# Designing an antibody against an acidic helical surface

An acidic protein surface poses a chemical problem: its carboxylates are well hydrated, and a binder that covers them must replace that water with hydrogen bonds or opposite charges while also fitting the nonpolar patches nearby. Our target, the ABC transporter Uup C-terminal domain-containing protein from an Anaerolineae bacterium, presents such a surface along its helices. All structures and binding effects described here are computed, not measured.

Target sequence: MSDDLTQAQLYQKLVLAYEELDKKIDALMESVGGHTENMSPRDVQLYRQLAGERDELYNQIKEIEAGWLNDEQ

Starting antibody Fv: VH: QVQLKESGPGLVAPSQSLSITCTVSGFPLIFLDVHWVRQPPGKGLEWLGIIKLAGYTKYDSALMSRLSISKDNSKSQVFLKMNSLQSTDTAMYYCASGRLSLMELPLYWGQGTLVTVSA VL: DVLMTQTPLSLPVSLGDQASISCRSSQILLEFYGDSTLEWYLQKPGQSPKLLIYKISNRFSGVPDRFSGSGSGTDFTLKISGVEAEDLGVYYCFQSAFAYYTFGGGTQLEIK

Computed backbone of the complex, before any changes:
């Protein structure tokens, strides 16, 4: 119970951070008209950085979910 | 098991607004991303939008000025609203969710609800 | 803004044939850790769509080995070796690599 409450707070924080990165990635894609061919090398580098940070959060979120809930049984 | 069921108005007059409710059961909505997808009779699937776990929404770019997706986690319900309906909005409307391991994919689908826009 | 073009629109086959369905995106689909980029769904008559392939080539649980996905960049293919009656229906590709998710137009697999 107490460990679950601590993980629940971490989970919420991770999900919020994940969705903030989603918003930034979407804003980047909107800034280039929604087309990857319009991305400058700097845009591609920023995209990879944001996506990498989001992937790290995704992995942490999945680790918590696996500990709480049965895996995809 | 995640289960989803759409409930909509059936028949709607042109220029009016559509409201559809997706009721989620068998799994807590707070862990799910929920997609909305429609299918005009005899035609293909059209993705409309998604509401993510923490409430971030994304919409099809052509429809975003007319769409709104919201949810109430305590009632386990997701809502689709579409304004300024035209006959071309006649379709079967689906809600669909991912699983925790496939959060961004429509994996579990409702049976759909038919909405007809007719004068 | 990503358009997904499927060919053919209709694919008549005899049972036991190999079927090949193409999906082409209007932009290169970027691959990233943990995210799906291109999926395949089957919608049988009167049913909701079902996931077959995720992340280009991974079969979803319970999907028979006769289904295989491949591709990269803008070109993707679903192959069905030895078509069975239960495989009939409409196949859709779905892109999940960008902010706006998109279905392809569909390919109807049907008996000659």
């Amino acid at each position: 119970m107490s460990d679950d409450l601590t993980q629940a707070q971490l989970y919420q924080k991770l999900v919020l951070a994940y969705e903030e990165l989603d918003k930034k990635i979407d804003a980047l894609m909107e800034s280039v008209g929604g087309h990857t061919e319009n991305m400058s090398p700097r845009d591609v580098q920023l995209y990879r950085q944001l996506a990498g940070e989001r992937d790290e959060l995704y992995n942490q979120i999945k680790e918590i979910e696996a500990g709480w809930l049965n895996d995809e049984q | 098991q995640v289960q989803l069921k759409e409930s909509g108005p059936g028949l709607v007059a042109p220029s009016q607004s559509l409201s559809i409710t997706c009721t989620v059961s068998g799994f807590p909505l707070i862990f799910l991303d929920v997609h909305w997808v429609r299918q005009p009779p005899g035609k293909g699937l059209e993705w409309l939008g998604i509401i993510k776990l923490a409430g971030y929404t994304k919409y099809d770019s052509a429809l975003m000025s007319r769409l709104s997706i919201s949810k109430d986690n305590s009632k386990s319900q997701v809502f689709l609203k579409m304004n300024s309906l035209q006959s071309t909005d006649t379709a079967m409307y689906y809600c669909a969710s991912g699983r925790l391991s496939l959060m961004e994919l429509p994996l579990y689908w409702g049976q759909g609800t038919l909405v007809t826009v007719s004068a | 803004d990503v358009l997904m073009t499927q060919t053919p629109l209709s694919l008549p086959v005899s049972l036991g044939d190999q079927a090949s369905i193409s999906c082409r995106s209007s932009q290169i689909l970027l691959e990233f850790y943990g995210d799906s980029t291109l999926e395949w769904y089957l919608q049988k008559p009167g049913q909701s769509p079902k996931l077959l392939i995720y992340k280009i080539s991974n079969r979803f649980s319970g999907v028979p080995d006769r289904f295989s996905g491949s591709g990269s960049g803008t070109d993707f293919t679903l192959k069905i070796s030895g078509v069975e009656a239960e495989d009939l229906g409409v196949y859709y590709c779905f892109q999940s690599a960008f902010a706006y998710y998109t279905f392809g137009g569909g390919t109807q697999l049907e008996i000659k």

Numbering runs sequentially along each chain rather than by an antibody scheme. Binder residues carry VH or VL, and residues without a chain label belong to the target.

At the start, CDR-H2 meets the acidic row of E19, D22 and D26, using its backbone to hydrogen-bond with E19. CDR-H1 covers Y11, W68 and L69, CDR-H3 lies along Y58 and E65, and VL reaches M29, T36 and Y47. Each trial makes swaps in the working design, the best one so far.

## Trial 1: VH K58Y + VH L100V + VL F32L + VL Y33M

VH K58 forms a salt bridge with D26, while VH L100 rests on E65 and L69 and bonds to K62 through its backbone. VL F32 lies against Y47 and R48, and VL Y33 grazes D55.

Engineered into the starting design, these swaps loosen predicted binding and are dropped. The variant cannot be placed reliably, so its contacts are unknown. Removing the charge opposite D26 is one possible cost.

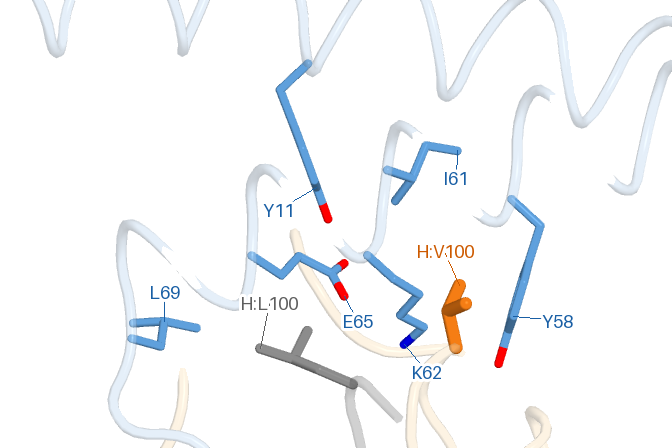
VH L100V is overlaid on the earlier pose near K62, E65 and L69, with the old side chain gray, the new one orange and target residues blue. Throughout, dashed lines are the polar contacts of just the one model drawn; the discussion ignores those that don't recur across predictions.

## Trial 2: VH L53I + VL F98H

VH L53 touches V15 and bonds to E19 through its backbone. VL F98 sits on M29 and T36.

What this pair does is greatly boost predicted binding, and it becomes the working design. VH I53 keeps the same contacts, VL H98 only skims the target, VH F27 leaves L69, and VH D33 approaches the like-charged E19. These contacts do not explain the gain, though isoleucine's branching may help shape the loop.

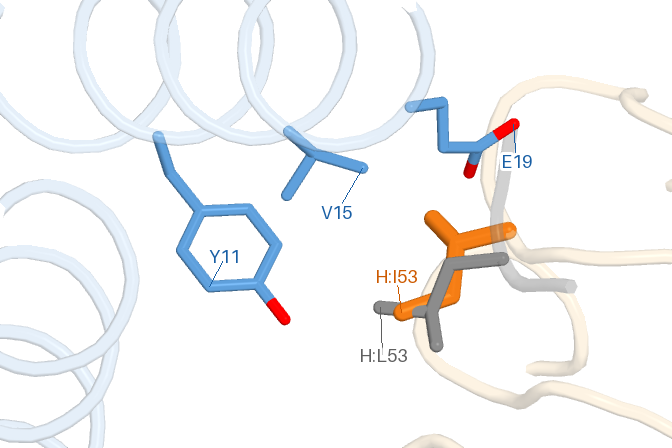
VH L53I is shown with Y11, V15 and E19.

## Trial 3: VH F31Y + VL A99I

VH F31 lies against Y11 and W68, and VL A99 touches D26.

The computed verdict is stabilizing, and both swaps are carried forward. VH Y31 keeps its aromatic partners, while VL I99 extends to M29 and E30. That broader packing may help, although neither swap is tested alone.

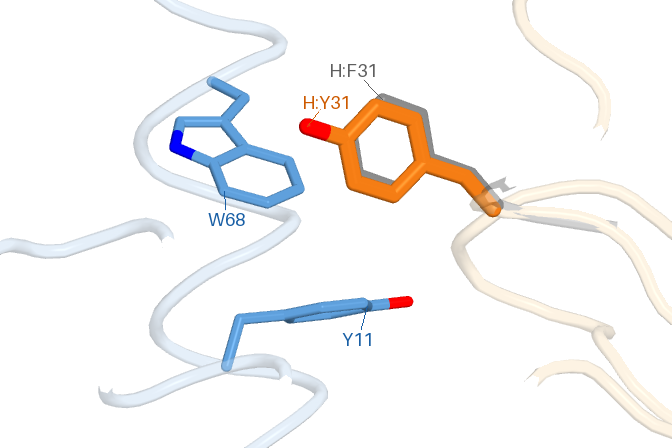
VH F31Y is shown with Y11 and W68.

## Trial 4: VH A54N + VL Y100W

VH A54 nestles against V15, L16 and E19, its backbone bonded to E19. VL Y100 hydrogen-bonds to E30.

It seems that this pair is strongly unfavorable to modeled binding, and it is discarded. VH positions 54 to 56 lose their backbone bonds to E19, VH Y31 leaves W68, and VL W100 only brushes E30. Asparagine may push the loop away from the carboxylate.

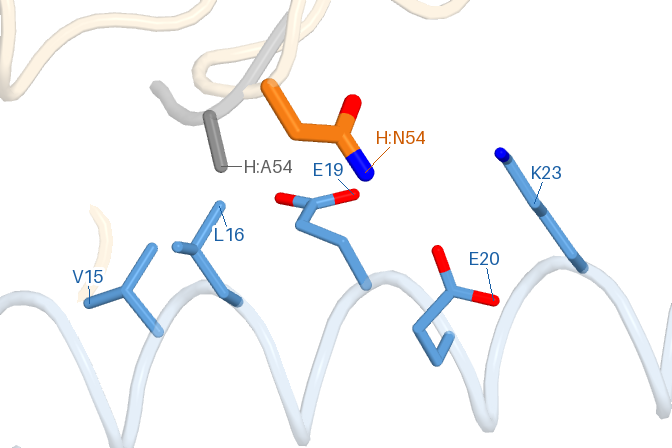
VH A54N is shown with V15, L16 and E19.

## Trial 5: VH I53R + VL Y33A

VH I53 contacts V15 and E19, while VL Y33 only skims R48, A51 and D55.

The modeled complex suggests little change in binding, so the working design stays. VH R53 keeps the old contacts and adds a hydrogen bond to Y11 and a salt bridge to E65; VL A33 grazes D55. The cost of dehydrating and ordering arginine may cancel its new bonds.

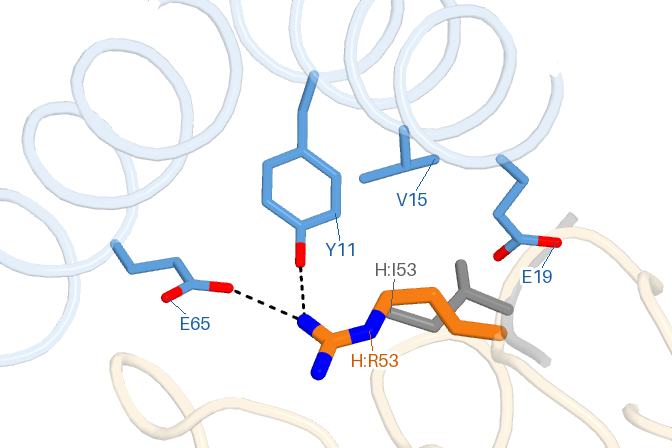
VH I53R is shown with Y11, V15, E19 and E65.

## Trial 6: VH Y31F + VH I53Y

VH Y31 rests on Y11 and W68, and VH I53 on V15.

Built into the working design, these swaps sharply loosen predicted binding and are rejected. Both new residues keep their partners, and VH D33 even moves away from E19, so the contacts leave the loss unexplained. A rigid ring may suit VH position 53 poorly, but the reversion at VH 31 could also contribute.

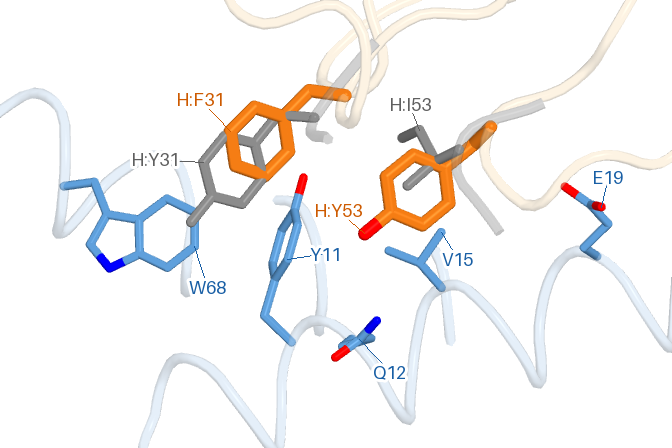
VH I53Y and VH Y31F are shown with Y11, V15, E19 and W68.

## Trial 7: VH Y56Q + VL D35F

VH Y56 stretches over E19, D22, K23 and D26, hydrogen-bonding to D26 and, by its backbone, to E19. VL D35 forms a salt bridge with R54.

What these swaps do is greatly reduce predicted binding, and neither is kept. VH Q56 retains only K23 and the backbone bond, and VH G55 releases E19, although VH K58 gains D22. VL F35 lies on R54 and D55. Losing tyrosine's broad coverage is a likely cost.

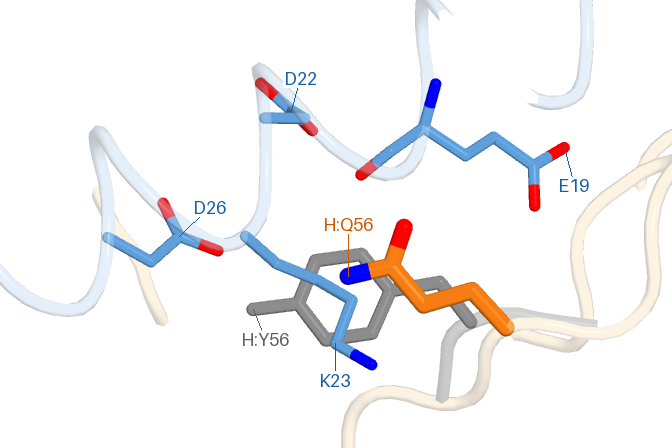
VH Y56Q is shown with E19, D22, K23 and D26.

## Trial 8: VH I53M + VH A54F + VH L100Y + VL L30K

VH I53 and VH A54 cover the patch around V15, and VH L100 touches E65 and L69. VL L30 sits among M29, T36 and Y47.

The computed verdict is strongly destabilizing, and the set is dropped. The new VH side chains reach additional residues, but VH G55 and VH Y56 lose their backbone bonds to E19, and VL K30 finds no lasting partner. As in trial 4, enlarging VH A54 appears to dislodge the loop.

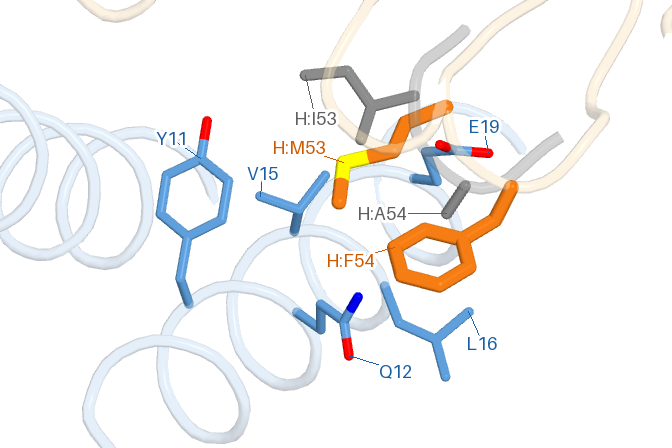
VH A54F and VH I53M are shown with Y11, Q12, V15, L16 and E19.

## Trial 9: VH Y31N + VL Y100L

VH Y31 contacts Y11 and W68, and VL Y100 bonds to E30.

It seems that the pair is unfavorable to predicted binding, so it is set aside. VH N31 keeps both neighbors and, along with VH I30, bonds to Q12, while VL L100 disengages. New polar bonds may not repay the loss of a ring against this aromatic patch.

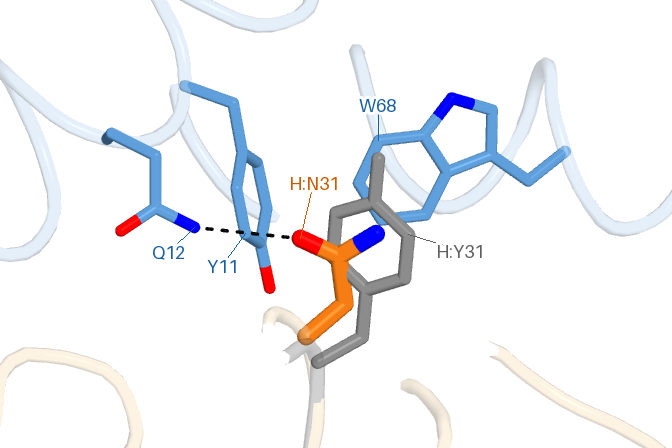
VH Y31N is shown with Y11, Q12 and W68.

## Trial 10: VL L30S + VL D35P

VL L30 touches M29, T36 and Y47, and VL D35 pairs with R54.

The modeled complex suggests about the same binding, and the working design stands. VL S30 disengages, VL P35 only grazes Y18 and R54, and CDR-H3 loses contacts with Y58. CDR-L1 may compensate, since VL F32 gains a backbone bond to Y47 and VL Y33 settles on M29.

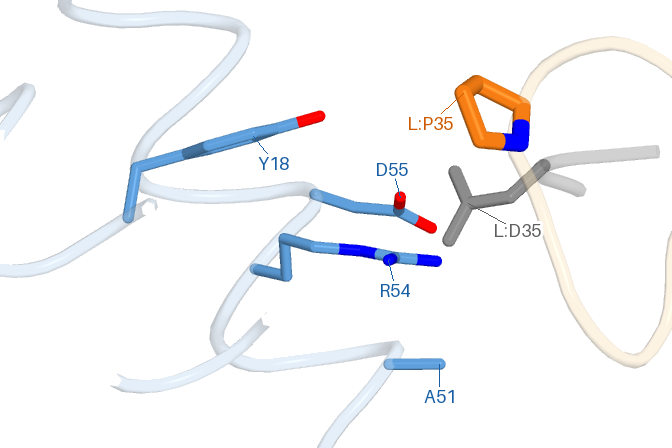
VL D35P is shown with Y18, R54 and D55.

## Trial 11: VH I53H + VL F32D

VH I53 contacts V15 and E19, and VL F32 leans on R48.

Introduced into the working design, these swaps loosen predicted binding and are not retained. VH H53 keeps V15 but loses the backbone bond to E19, and VH A54 leaves L16. A new salt bridge from VL D32 to R54 apparently cannot offset the lost contacts.

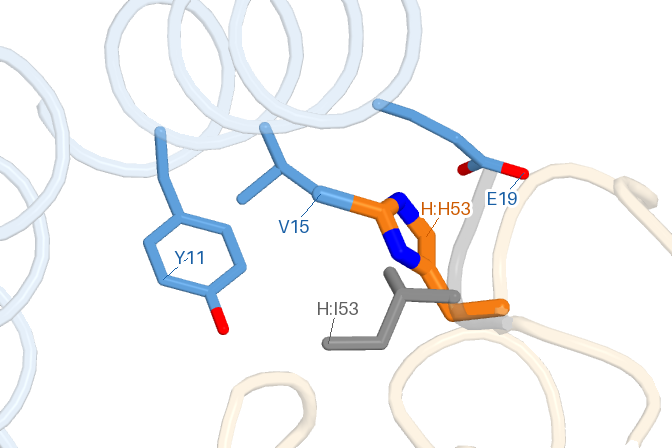
VH I53H is shown with Y11, V15 and E19.

## Trial 12: VH Y56W + VL F32L

VH Y56 spans the acidic row, bonding to E19 and D26, while VL F32 touches R48.

What this pair does is cut predicted binding steeply, so it is discarded. VH W56 still covers E19, D22 and K23 but loses tyrosine's hydrogen bonds, and VH G55 releases E19. VL L32 shifts to Y47, and VL Q27 loses its bond to the T36 backbone. An aromatic ring alone seems insufficient at VH 56.

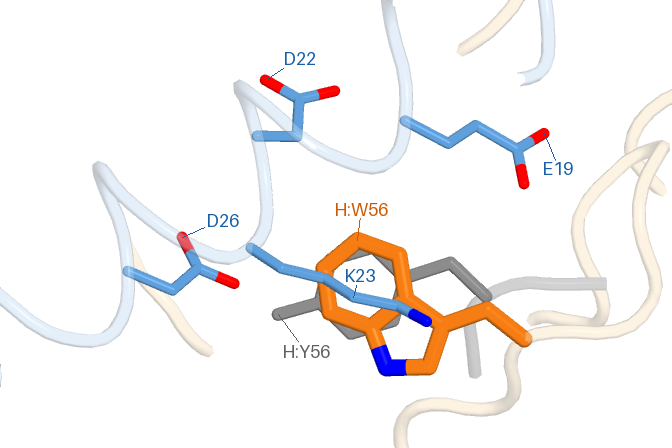
VH Y56W is shown with E19, D22, K23 and D26.

## Trial 13: VH I53S + VH Y56W + VL D35E + VL Y100D

VH I53 rests on V15 and VH Y56 on the acidic row. VL D35 pairs with R54, and VL Y100 with E30.

The computed verdict is strongly destabilizing, and the working design is unchanged. No dependable complex emerges to explain why. Plausible costs include losing the VH Y56 hydroxyl and placing a carboxylate near E30.

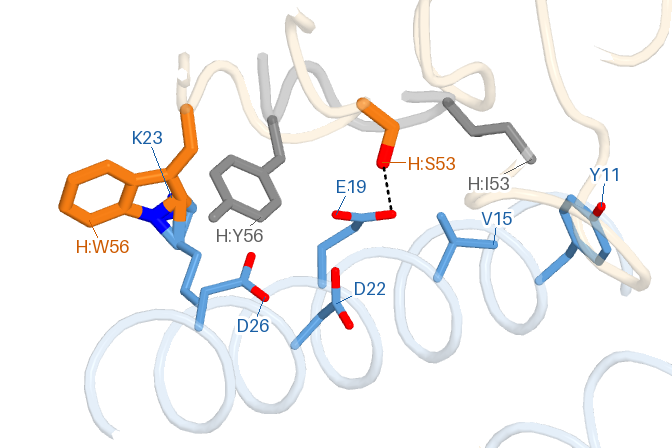
VH Y56W and VH I53S are shown with V15, E19, D22 and D26.

## Trial 14: VH M103G + VL Y33N + VL D35K + VL Y100P

VH M103 lies on Y58, and VL Y33 skims the surface around D55. VL D35 pairs with R54, and VL Y100 bonds to E30.

It seems that this set is largely inconsequential for predicted binding, and it is not adopted. VH G103 and VL P100 disengage, VL I99 leaves M29 and E30, and VL K35 meets the like-charged R54. Gains elsewhere may balance this: VL N33 reaches Y58, the VL G34 backbone bonds to Y18, and VH K58 pairs with D22.

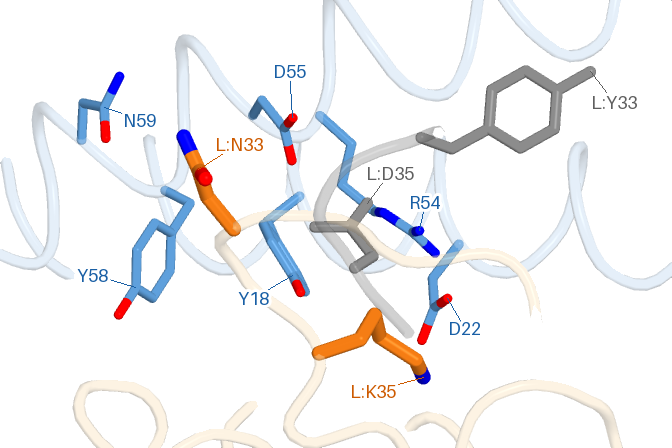
VL Y33N and VL D35K are shown near Y18, R54 and Y58, with the old binder overlaid on the new pose.

## Trial 15: VH K52F + VH I53F

VH K52 lies against E19 and forms a salt bridge with D22. VH I53 contacts V15 and E19.

The modeled result suggests much looser binding, and the pair is rejected. The variant's placement is too uncertain to read contacts from. Phenylalanine cannot offer D22 a polar partner, which may add to any cost of a ring at VH 53.

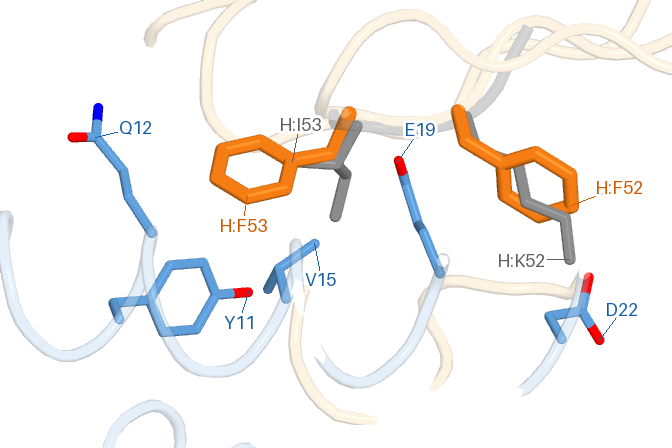
VH I53F and VH K52F are shown with V15, E19 and D22.

## Trial 16: VH I53F + VH L100V

VH I53 sits on V15, and VH L100 on E65 and L69.

Engineered into the working design, these swaps loosen predicted binding and are dropped. VH F53 keeps V15 and E19, but VH A54 leaves L16. VH V100 moves to Y18, Y58 and I61, while VH R99 and VH S101 engage E65. Both swaps appeared in earlier losses, so either may be responsible.

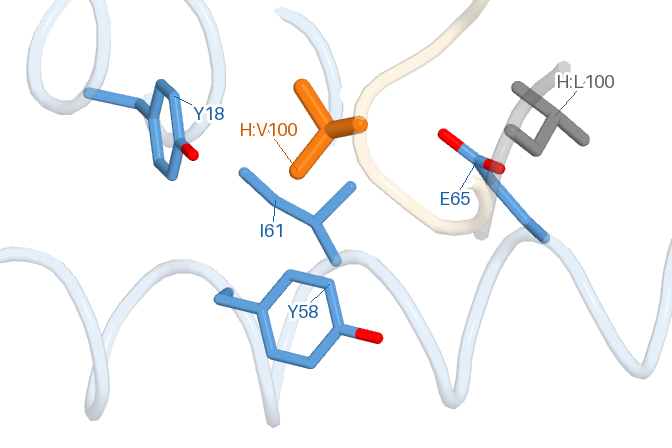
VH L100V is shown near Y18, Y58, I61 and E65, with the old binder overlaid on the new pose.

## Trial 17: VL I28V + VL Y33S

VL I28 grazes T36, and VL Y33 has only glancing contact with R48, A51 and D55.

What these swaps do, basically, is leave predicted binding as it was, so the working design stays. Both new side chains remain marginal, and VH M103 leaves Y58. These peripheral contacts probably contribute little.

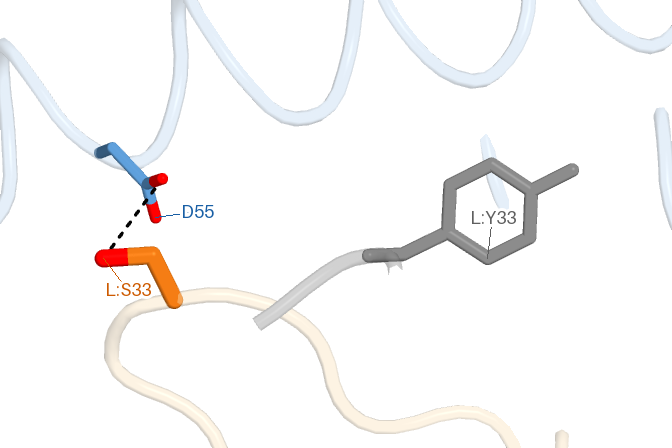
VL Y33S is shown near D55, with the old binder overlaid on the new pose.

## Trial 18: VH K52Q + VH M103G + VH L107Q + VL D35E

VH K52 pairs with D22, VH M103 touches Y58, and VL D35 pairs with R54. VH L107 has no lasting target contact.

The computed verdict is stabilizing, and all four swaps are kept. VH Q52 stays against E19 and hydrogen-bonds to D22, while the other new residues make little or no contact. VH F27 gains Q73, VH Y31 gains L69 and VH I53 gains Y11, though VH Y56 and VL I99 lose some packing. The benefit may come from a reseating of VH, but no single swap can be credited.

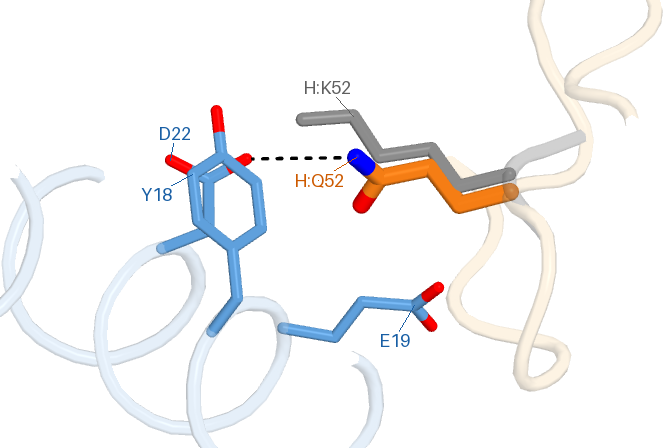
VH K52Q is shown with Y18, E19 and D22.

## The resulting design

The best design combines the swaps of trials 2, 3 and 18. It is predicted to bind far better than the start, and its interface is modeled with confidence.

Final sequence: VH: QVQLKESGPGLVAPSQSLSITCTVSGFPLIYLDVHWVRQPPGKGLEWLGIIQIAGYTKYDSALMSRLSISKDNSKSQVFLKMNSLQSTDTAMYYCASGRLSLGELPQYWGQGTLVTVSA VL: DVLMTQTPLSLPVSLGDQASISCRSSQILLEFYGESTLEWYLQKPGQSPKLLIYKISNRFSGVPDRFSGSGSGTDFTLKISGVEAEDLGVYYCFQSAHIYYTFGGGTQLEIK

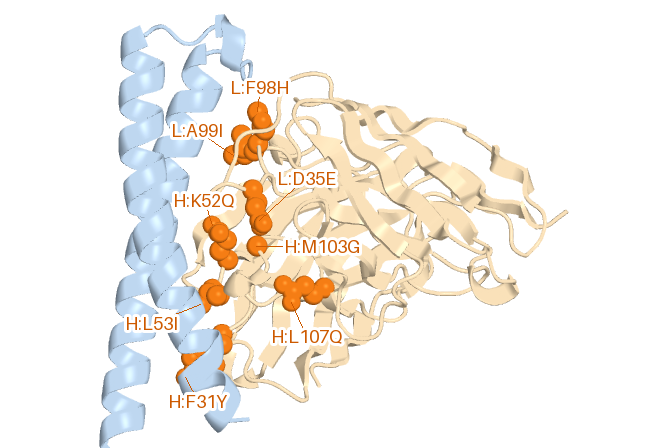
The whole final complex shows the target in pale blue, the binder in pale orange and the side chains changed from the start as orange spheres.

## What this target wants from a binder

The predictions favor a CDR-H2 whose backbone, from VH 53 to 56, stays hydrogen-bonded to E19. That goes with isoleucine at VH 53, a small alanine at VH 54, and tyrosine at VH 56 to cover the helix and bond to D26. Donors face the remaining acids: glutamine or lysine at VH 52 and lysine at VH 58.

Around this core, the favored designs have tyrosine at VH 31 against Y11 and W68, leucine at VH 100, which ends up on Y18, Y58 and I61, and phenylalanine at VL 32. Histidine at VL 98 and isoleucine at VL 99 accompany gains. VL 33, VL 35 and VH 103 look more permissive, and the salt bridge to R54 appears dispensable.

Because the swaps come in groups, these preferences are inferences. The predictions argue against enlarging VH A54, placing a ring at VH 53, replacing VH Y56, or adding side-chain contacts at the expense of the backbone bonds to E19.